# Reading a nanobody interface on a lipoprotein

A leucine on a loop of the target, a lipoprotein, lies within reach of all three binding loops (CDRs) of the starting nanobody. Nearby, the target presents a glycine-containing turn and a stretch of strands with both polar and nonpolar side chains.

Target sequence: MGKSNHYIYSIIFLILLVLTGCGKKYTITPDLLPTAHVNQEYRQLIQISGGQVVDKNAELTTDIPEDLGITVKPENDLSRYNIIEIKGKPKYEGTYSISIYADFFGGGNNEIKKTYTLKVEK

Starting nanobody: QLQLVESGGGLVQAGGSMRLSCAASGFISNTIMGWHRQAPGKQRELVAKIFFEDTYYDDSVKGRFTISRDNTKNTVYLQMNSLKVEDTAVYYCAAVRAYRNDVKDYWGQGTQVTVSS

The two are predicted to dock like this:
Amino acid sequence: MGKSNHYIYSIIFLILLVLTGCGKKYTITPDLLPTAHVNQEYRQLIQISGGQVVDKNAELTTDIPEDLGITVKPENDLSRYNIIEIKGKPKYEGTYSISIYADFFGGGNNEIKKTYTLKVEK
Amino acid sequence: QLQLVESGGGLVQAGGSMRLSCAASGFISNTIMGWHRQAPGKQRELVAKIFFEDTYYDDSVKGRFTISRDNTKNTVYLQMNSLKVEDTAVYYCAAVRAYRNDVKDYWGQGTQVTVSS
């Protein structure tokens, strides 16, 4: 009885992991931004895959001060908002937000809303 | 290294049709692919792009041009219909790949399209 209950819970847990991780059409990576360090070069790409972002509807906002030394913008003209670059050498400590909204051609419910935290430490 | 080779350009009468091909030396199924063009004295402009099943077209070509891809042949196509003299340009195939924190751009050598009145 107890042995079969643990086996059943383990199977259900494995099935749930597969179901929750499978079937997503659109993805955004990474899940979390690595910590940045004062006076050290930082570069991170945010990648949205599974389909083309509708660039004119995309929103990219941040509270990063312009004098921090970090920029957040599309990486190139072909990929536009499918690849966003966070780059630079931060001058001081702080904690900042980067928010991304993206939707896709073809309609439906598959938008991406993601808010990253960028932490800058010594 | 991904190599891109365009073909299919040439001279065509206004109102005519032409298909450009871009053969890639490797996988393109997860690659952002596009066509740019550059007319004499003008800046290079994006004409069309495709990523997975999603397409984009510049307003000047919407309804006349169709981008498509054949992943088994690693080839991207640009079908150009109802061509106008103002479509005259060098057409470039382009690709963007990203892996971890690296992004690489790939460009073909270009193929001339000339539309005569």

Numbering runs sequentially along each chain and follows no antibody scheme. Every structure and effect described here comes from a model's assessment of the interface, not from measurement.

At the start, that leucine, target L78, meets binder I32 in CDR1, K49 in CDR2 and V96 in CDR3. CDR2 also covers the target's G50–G51–Q52 turn, while CDR3 runs along the target strand bearing R43, L45 and Q47. Each mutant is built on and compared with the baseline, meaning the best design so far.

## A98V + D105E

In CDR3, binder A98 rests against target Q47. Binder D105 hydrogen-bonds to target N76 but sits near the like charge of target E75.

The pair is predicted to be helpful and becomes the baseline. V98 reaches target I83 as well as Q47, and E105 keeps the N76 bond without lying close to E75, although binder R100 loses its backbone bond to Q47. Added nonpolar contact and eased repulsion are both plausible causes, and this mutant cannot separate them.

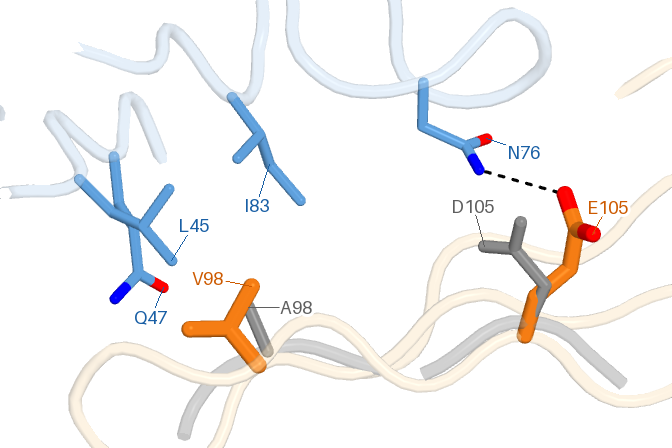
A98V + D105E with target L45, Q47, N76 and I83, showing old side chains in gray, new ones in orange and target residues in blue. Throughout, dashed lines are the polar contacts of just the one model drawn; only those that persist from model to model count as bonds in the text.

## M33H + F51S

Binder M33 in CDR1 only grazes target L78, whereas F51 in CDR2 lies against target S49, G51, Q52 and N82.

The modelled interaction gets much weaker, and the baseline stands. The model cannot place this mutant reliably. Serine could hardly cover the surface that a phenyl ring does, though the more polar histidine may also contribute.

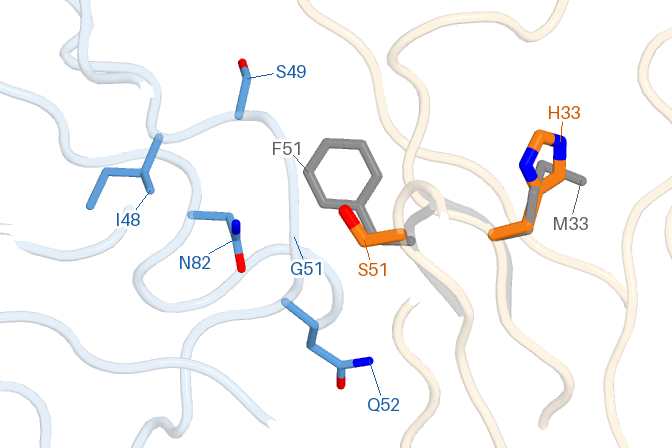
M33H + F51S with target I48, S49, G51, Q52 and N82.

## K49I

Binder K49 in CDR2 forms a salt bridge with target D55, touches target Q52 and L78, and hydrogen-bonds to the L78 backbone.

The change is predicted to be harmless, but brings no gain and is not kept. I49 gives up the polar bonds and leans on target L78 and R80, while binder H36 gains a hydrogen bond to target D77 and binder Y56 meets R80. These new contacts may offset the lost salt bridge.

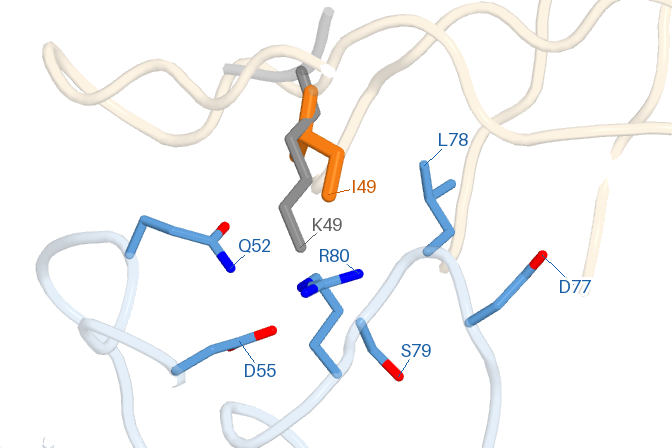
K49I with target Q52, D55, D77, L78, S79 and R80.

## M33Y + K49M

This mutant replaces binder M33, at the edge of target L78, together with K49, the partner of target D55 and the L78 backbone.

By the model, it is far less likely to bind, and it is dropped. No dependable complex emerges. Since isoleucine is tolerated at binder position 49, suspicion falls on the bulky tyrosine at 33, but neither change is tested alone.

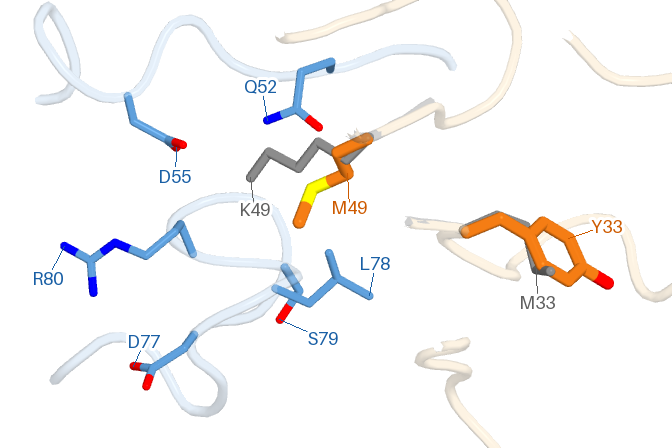
M33Y + K49M laid onto the baseline's pose, with target Q52, D55, D77, L78, S79 and R80.

## G34H

Binder G34 in CDR1 has no side chain and makes only marginal contact with target L78.

Histidine here is computed to be highly unfavorable, so glycine stays. The binding geometry becomes uncertain. A ring may simply not fit, either beside the target loop or within the nanobody's own fold.

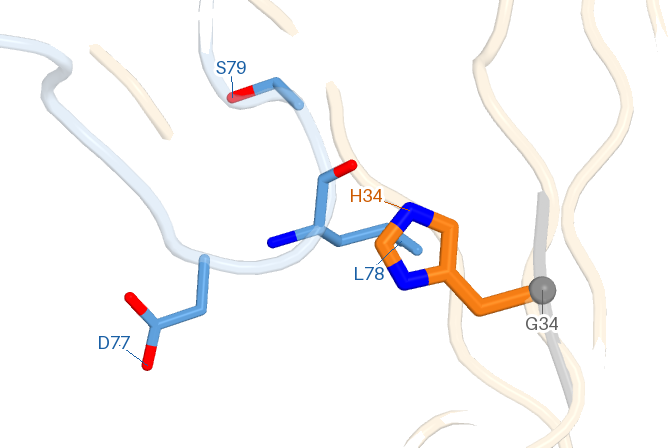
G34H laid onto the baseline's pose, with target D77, L78 and S79.

## T55A

Binder T55 sits at the rim of the interface in CDR2, just brushing target F105.

The change is expected to enhance affinity and joins the baseline. A55 is just as peripheral. Elsewhere, binder V103 gains contact with target I83, and binder K49 no longer rests against target L78. These small shifts do not clearly explain the gain.

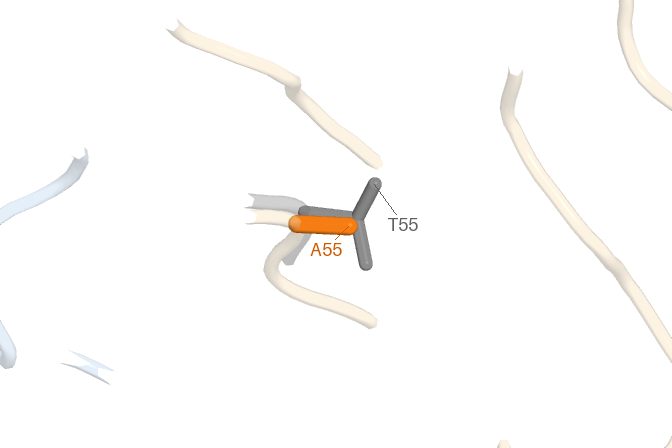
T55A, with no target residue close enough to be drawn.

## F51L + Y56R

Both positions hold CDR2 aromatics: binder F51 covers target S49, G51, Q52 and N82, and binder Y56 lies against target F105.

The modelled interaction gets weaker, and neither change is retained. L51 keeps target G51 and Q52 but loses S49 and N82. R56 still touches F105 and adds hydrogen bonds to the backbone of target Q52 and V53, while binder D54 loses its bond to target Y26. The new bonds apparently fail to repay the reduced coverage and the disturbance around D54.

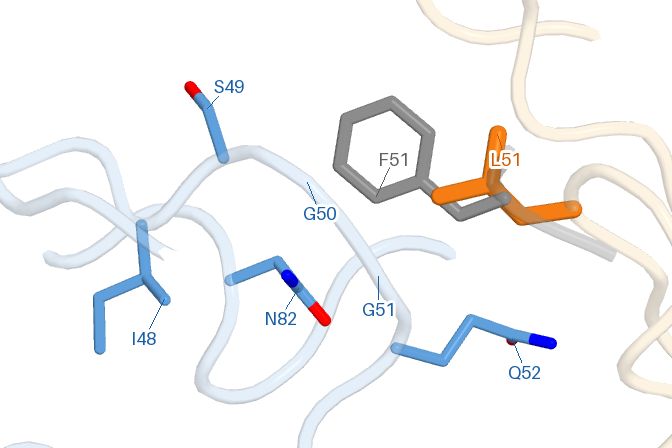
F51L with target I48, S49, G50, G51, Q52 and N82.

## I32S

In the baseline, binder I32 in CDR1 sits against target S79, next to L78.

Serine is predicted to be very harmful, and isoleucine remains. The model finds no convincing arrangement of the two proteins. Because this change stands alone, it suggests that the target loop needs nonpolar bulk here, which a small hydroxyl side chain cannot supply.

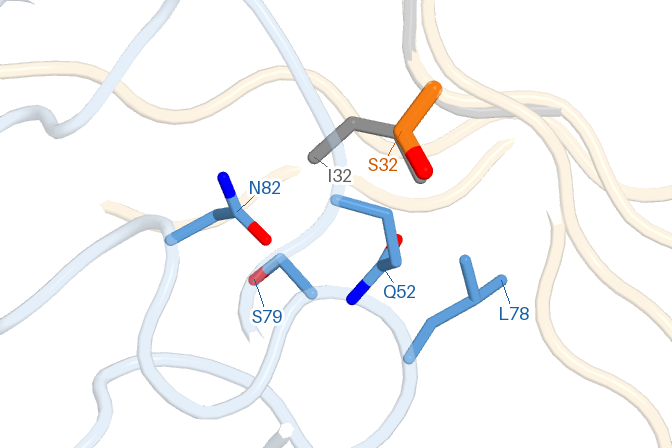
I32S laid onto the baseline's pose, with target Q52, L78, S79 and N82.

## F51W

Here a larger aromatic replaces binder F51, the ring over target S49, G51, Q52 and N82.

This is expected to reduce affinity sharply, leaving the baseline as it is. W51 touches the same residues, but binder D54 loses target Y26 and G51, binder Y56 loses target F105, and binder K49 comes near the like charge of target R80. The indole probably fits only by displacing its neighbors.

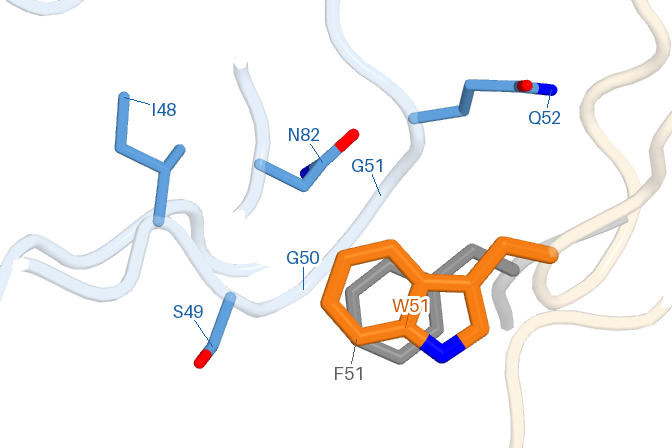
F51W with target I48, S49, G50, G51, Q52 and N82.

## F52D

Binder F52, next along CDR2, rests on target G50.

The change is computed to be strongly unfavorable and is discarded. D52 stays on G50 and even hydrogen-bonds to its backbone, but binder D54 loses its bond to target Y26, among other losses. Partly burying a carboxylate close to the acidic D54 may cost more than a hydrogen bond returns.

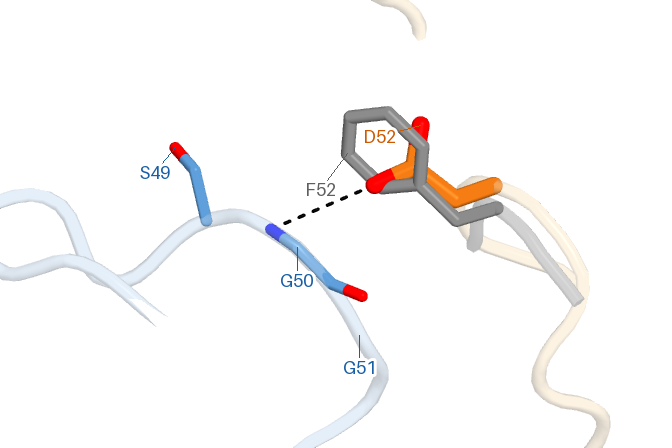
F52D with target S49, G50 and G51.

## V96L + D102K

In CDR3, binder V96 contacts target L78, and binder D102 lies at the fringe of target R43.

The modelled interaction becomes far weaker, so both original residues stay. L96 spreads onto target N76 and S79 as well as L78, K102 remains marginal to R43, and binder V103 loses target L45. Leucine may crowd the loop, lysine may be repelled by the arginine, or both.

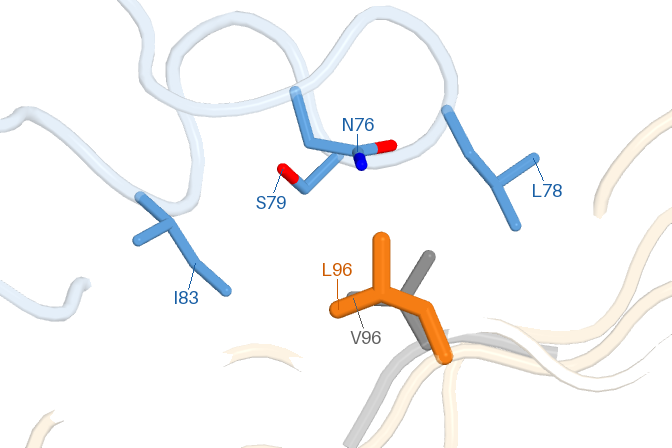
V96L with target N76, L78, S79 and I83.

## R97Q

Binder R97 lies in CDR3 but has no persistent contact with the target.

By the model, this mutant is more likely to bind, and it becomes the baseline. Q97 makes no lasting contact either. Binder K49 settles back against target L78 as binder H36 leaves it. The contacts offer no clear reason for the improvement, which may be indirect.

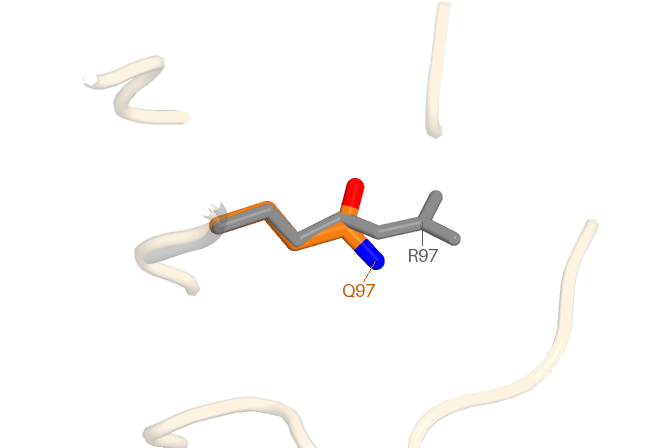
R97Q, with no target residue near enough to be drawn.

## N30D + D102E

Binder N30 in CDR1 has no regular partner on the target, and D102 in CDR3 scarcely reaches target R43.

Together the changes are computed to be favorable, and both are carried forward. D30 remains unengaged, while E102 forms a salt bridge with R43 and binder V103 loses target I83. Glutamate's extra methylene plausibly brings the charge into range, which also fits the poor showing of the mutant with lysine here. A contribution from D30 cannot be excluded.

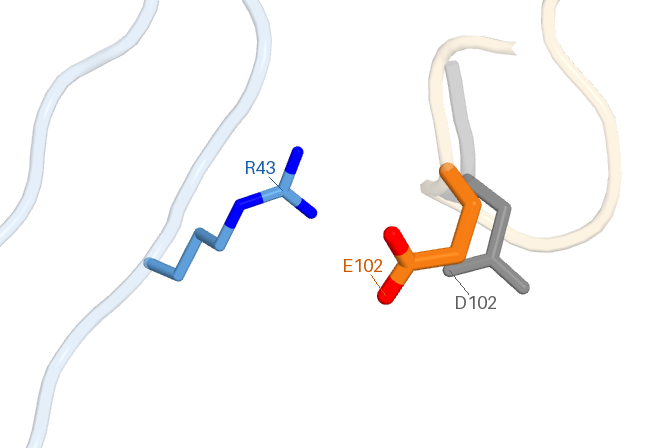
D102E with target R43.

## F52G + R100L

Binder F52 lies on target G50, while R100 in CDR3 has no stable target contact in this baseline.

Predicted affinity is essentially unchanged, and the pair is not adopted. G52 hardly meets G50, and L100 finds no partner. Binder I32 gains target N82, and binder V103 regains target I83. The ring at 52 seems dispensable, suggesting that F52D suffers from what aspartate adds more than from what it removes.

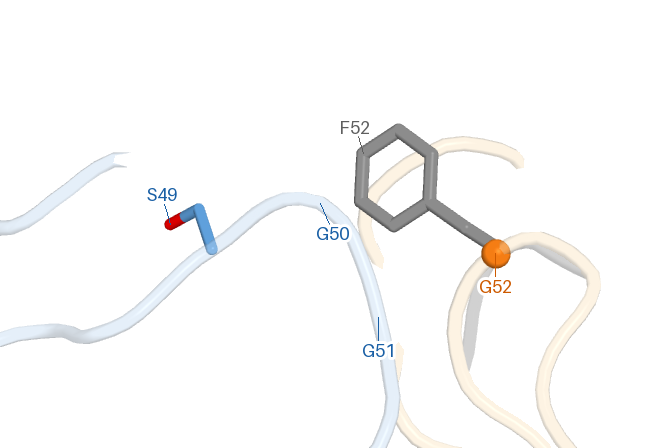
F52G with target S49, G50 and G51.

## N101L

Binder N101 in CDR3 hydrogen-bonds through its backbone to target R43 and leans on target L45.

Leucine is predicted to be harmless but no better, so asparagine stays. Both contacts survive. A backbone bond does not require a particular side chain, and the similar size of the two residues probably preserves the fit against L45.

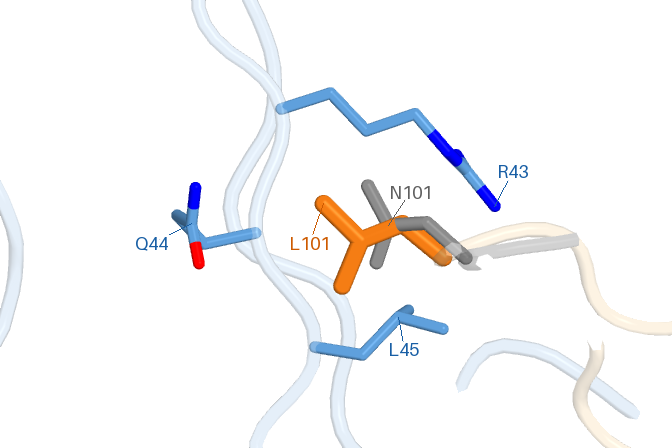
N101L with target R43, Q44 and L45.

## F52L + A55F

In CDR2, binder F52 contacts target G50, and binder A55 only skims target F105.

The combination is expected to reduce affinity greatly and is set aside. L52 keeps G50, and the F55 backbone bonds to target Q52. However, binder F51 loses target S49, and binder D54 loses its salt bridge to target K25 and its bond to target Y26. Since position 52 can accept glycine, bulk at 55 is the likelier cause, though it is not isolated.

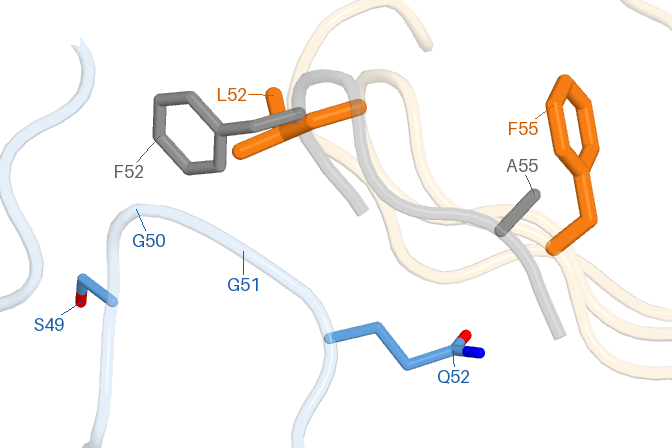
F52L + A55F with target S49, G50, G51 and Q52.

## F51Y + A55F

This mutant adds a hydroxyl to binder F51, over target S49, G51, Q52 and N82, and enlarges binder A55 near target F105.

The model makes it much less likely to bind, and the baseline holds. Y51 keeps the same partners and F55 remains peripheral, so the contacts leave the loss unexplained. Both mutants containing A55F fare badly, but the tyrosine could also be responsible here.

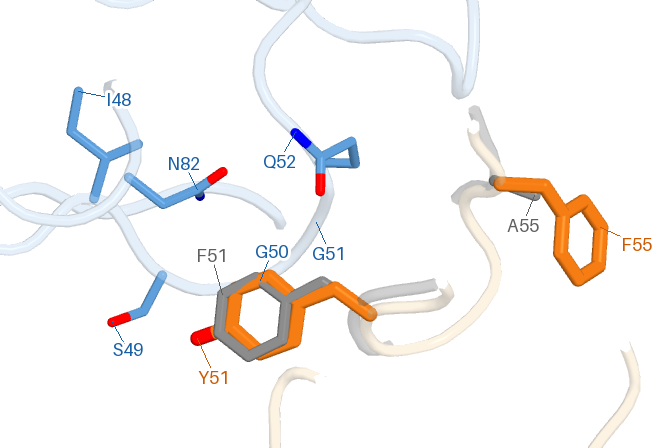
F51Y + A55F with target I48, S49, G50, G51, Q52 and N82.

## The final design

The best design is the baseline reached with N30D + D102E. Relative to the start it carries N30D + T55A + R97Q + A98V + D102E + D105E. Its modelled interaction is far stronger, and its interface is predicted with confidence.

Final nanobody: QLQLVESGGGLVQAGGSMRLSCAASGFISDTIMGWHRQAPGKQRELVAKIFFEDAYYDDSVKGRFTISRDNTKNTVYLQMNSLKVEDTAVYYCAAVQVYRNEVKEYWGQGTQVTVSS

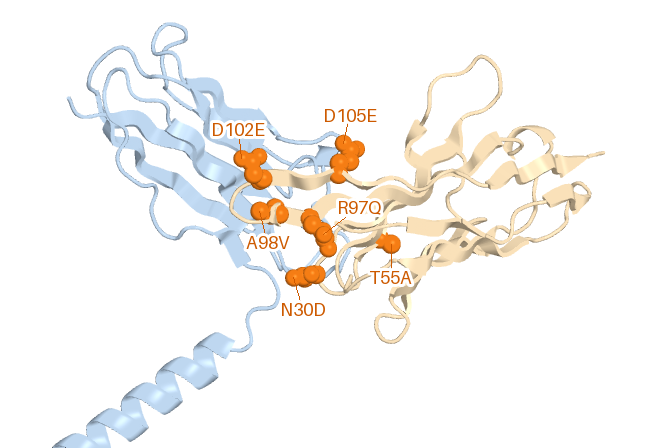
The final complex, with the target pale blue, the binder pale orange and side chains that differ from the start as orange spheres.

## What this target wants from a binder

The predictions favor closely fitted nonpolar side chains at the center: binder I32 and V96 around the target's L78 loop, and phenylalanine at binder position 51 over the turn. Binder D54 ties into target K25 and Y26, and Y56 covers target F105. Binder K49 pairs with target D55, although isoleucine there does about as well.

Along CDR3, the favored design has valine at 98 against target Q47 and I83, and glutamates at 102 and 105 reaching target R43 and N76, each introduced as half of a pair. Alanine at binder position 55 and glutamine at 97 are predicted to help for less obvious reasons, while positions 100 and 101 appear permissive.

The model argues most directly against serine at binder position 32, histidine at 34, tryptophan at 51 and aspartate at 52. Paired changes also cast doubt on other replacements at 51, rings at 33 or 55, leucine at 96 and lysine at 102. Overall, the predictions favor preserving the size of the central side chains and making modest adjustments around them.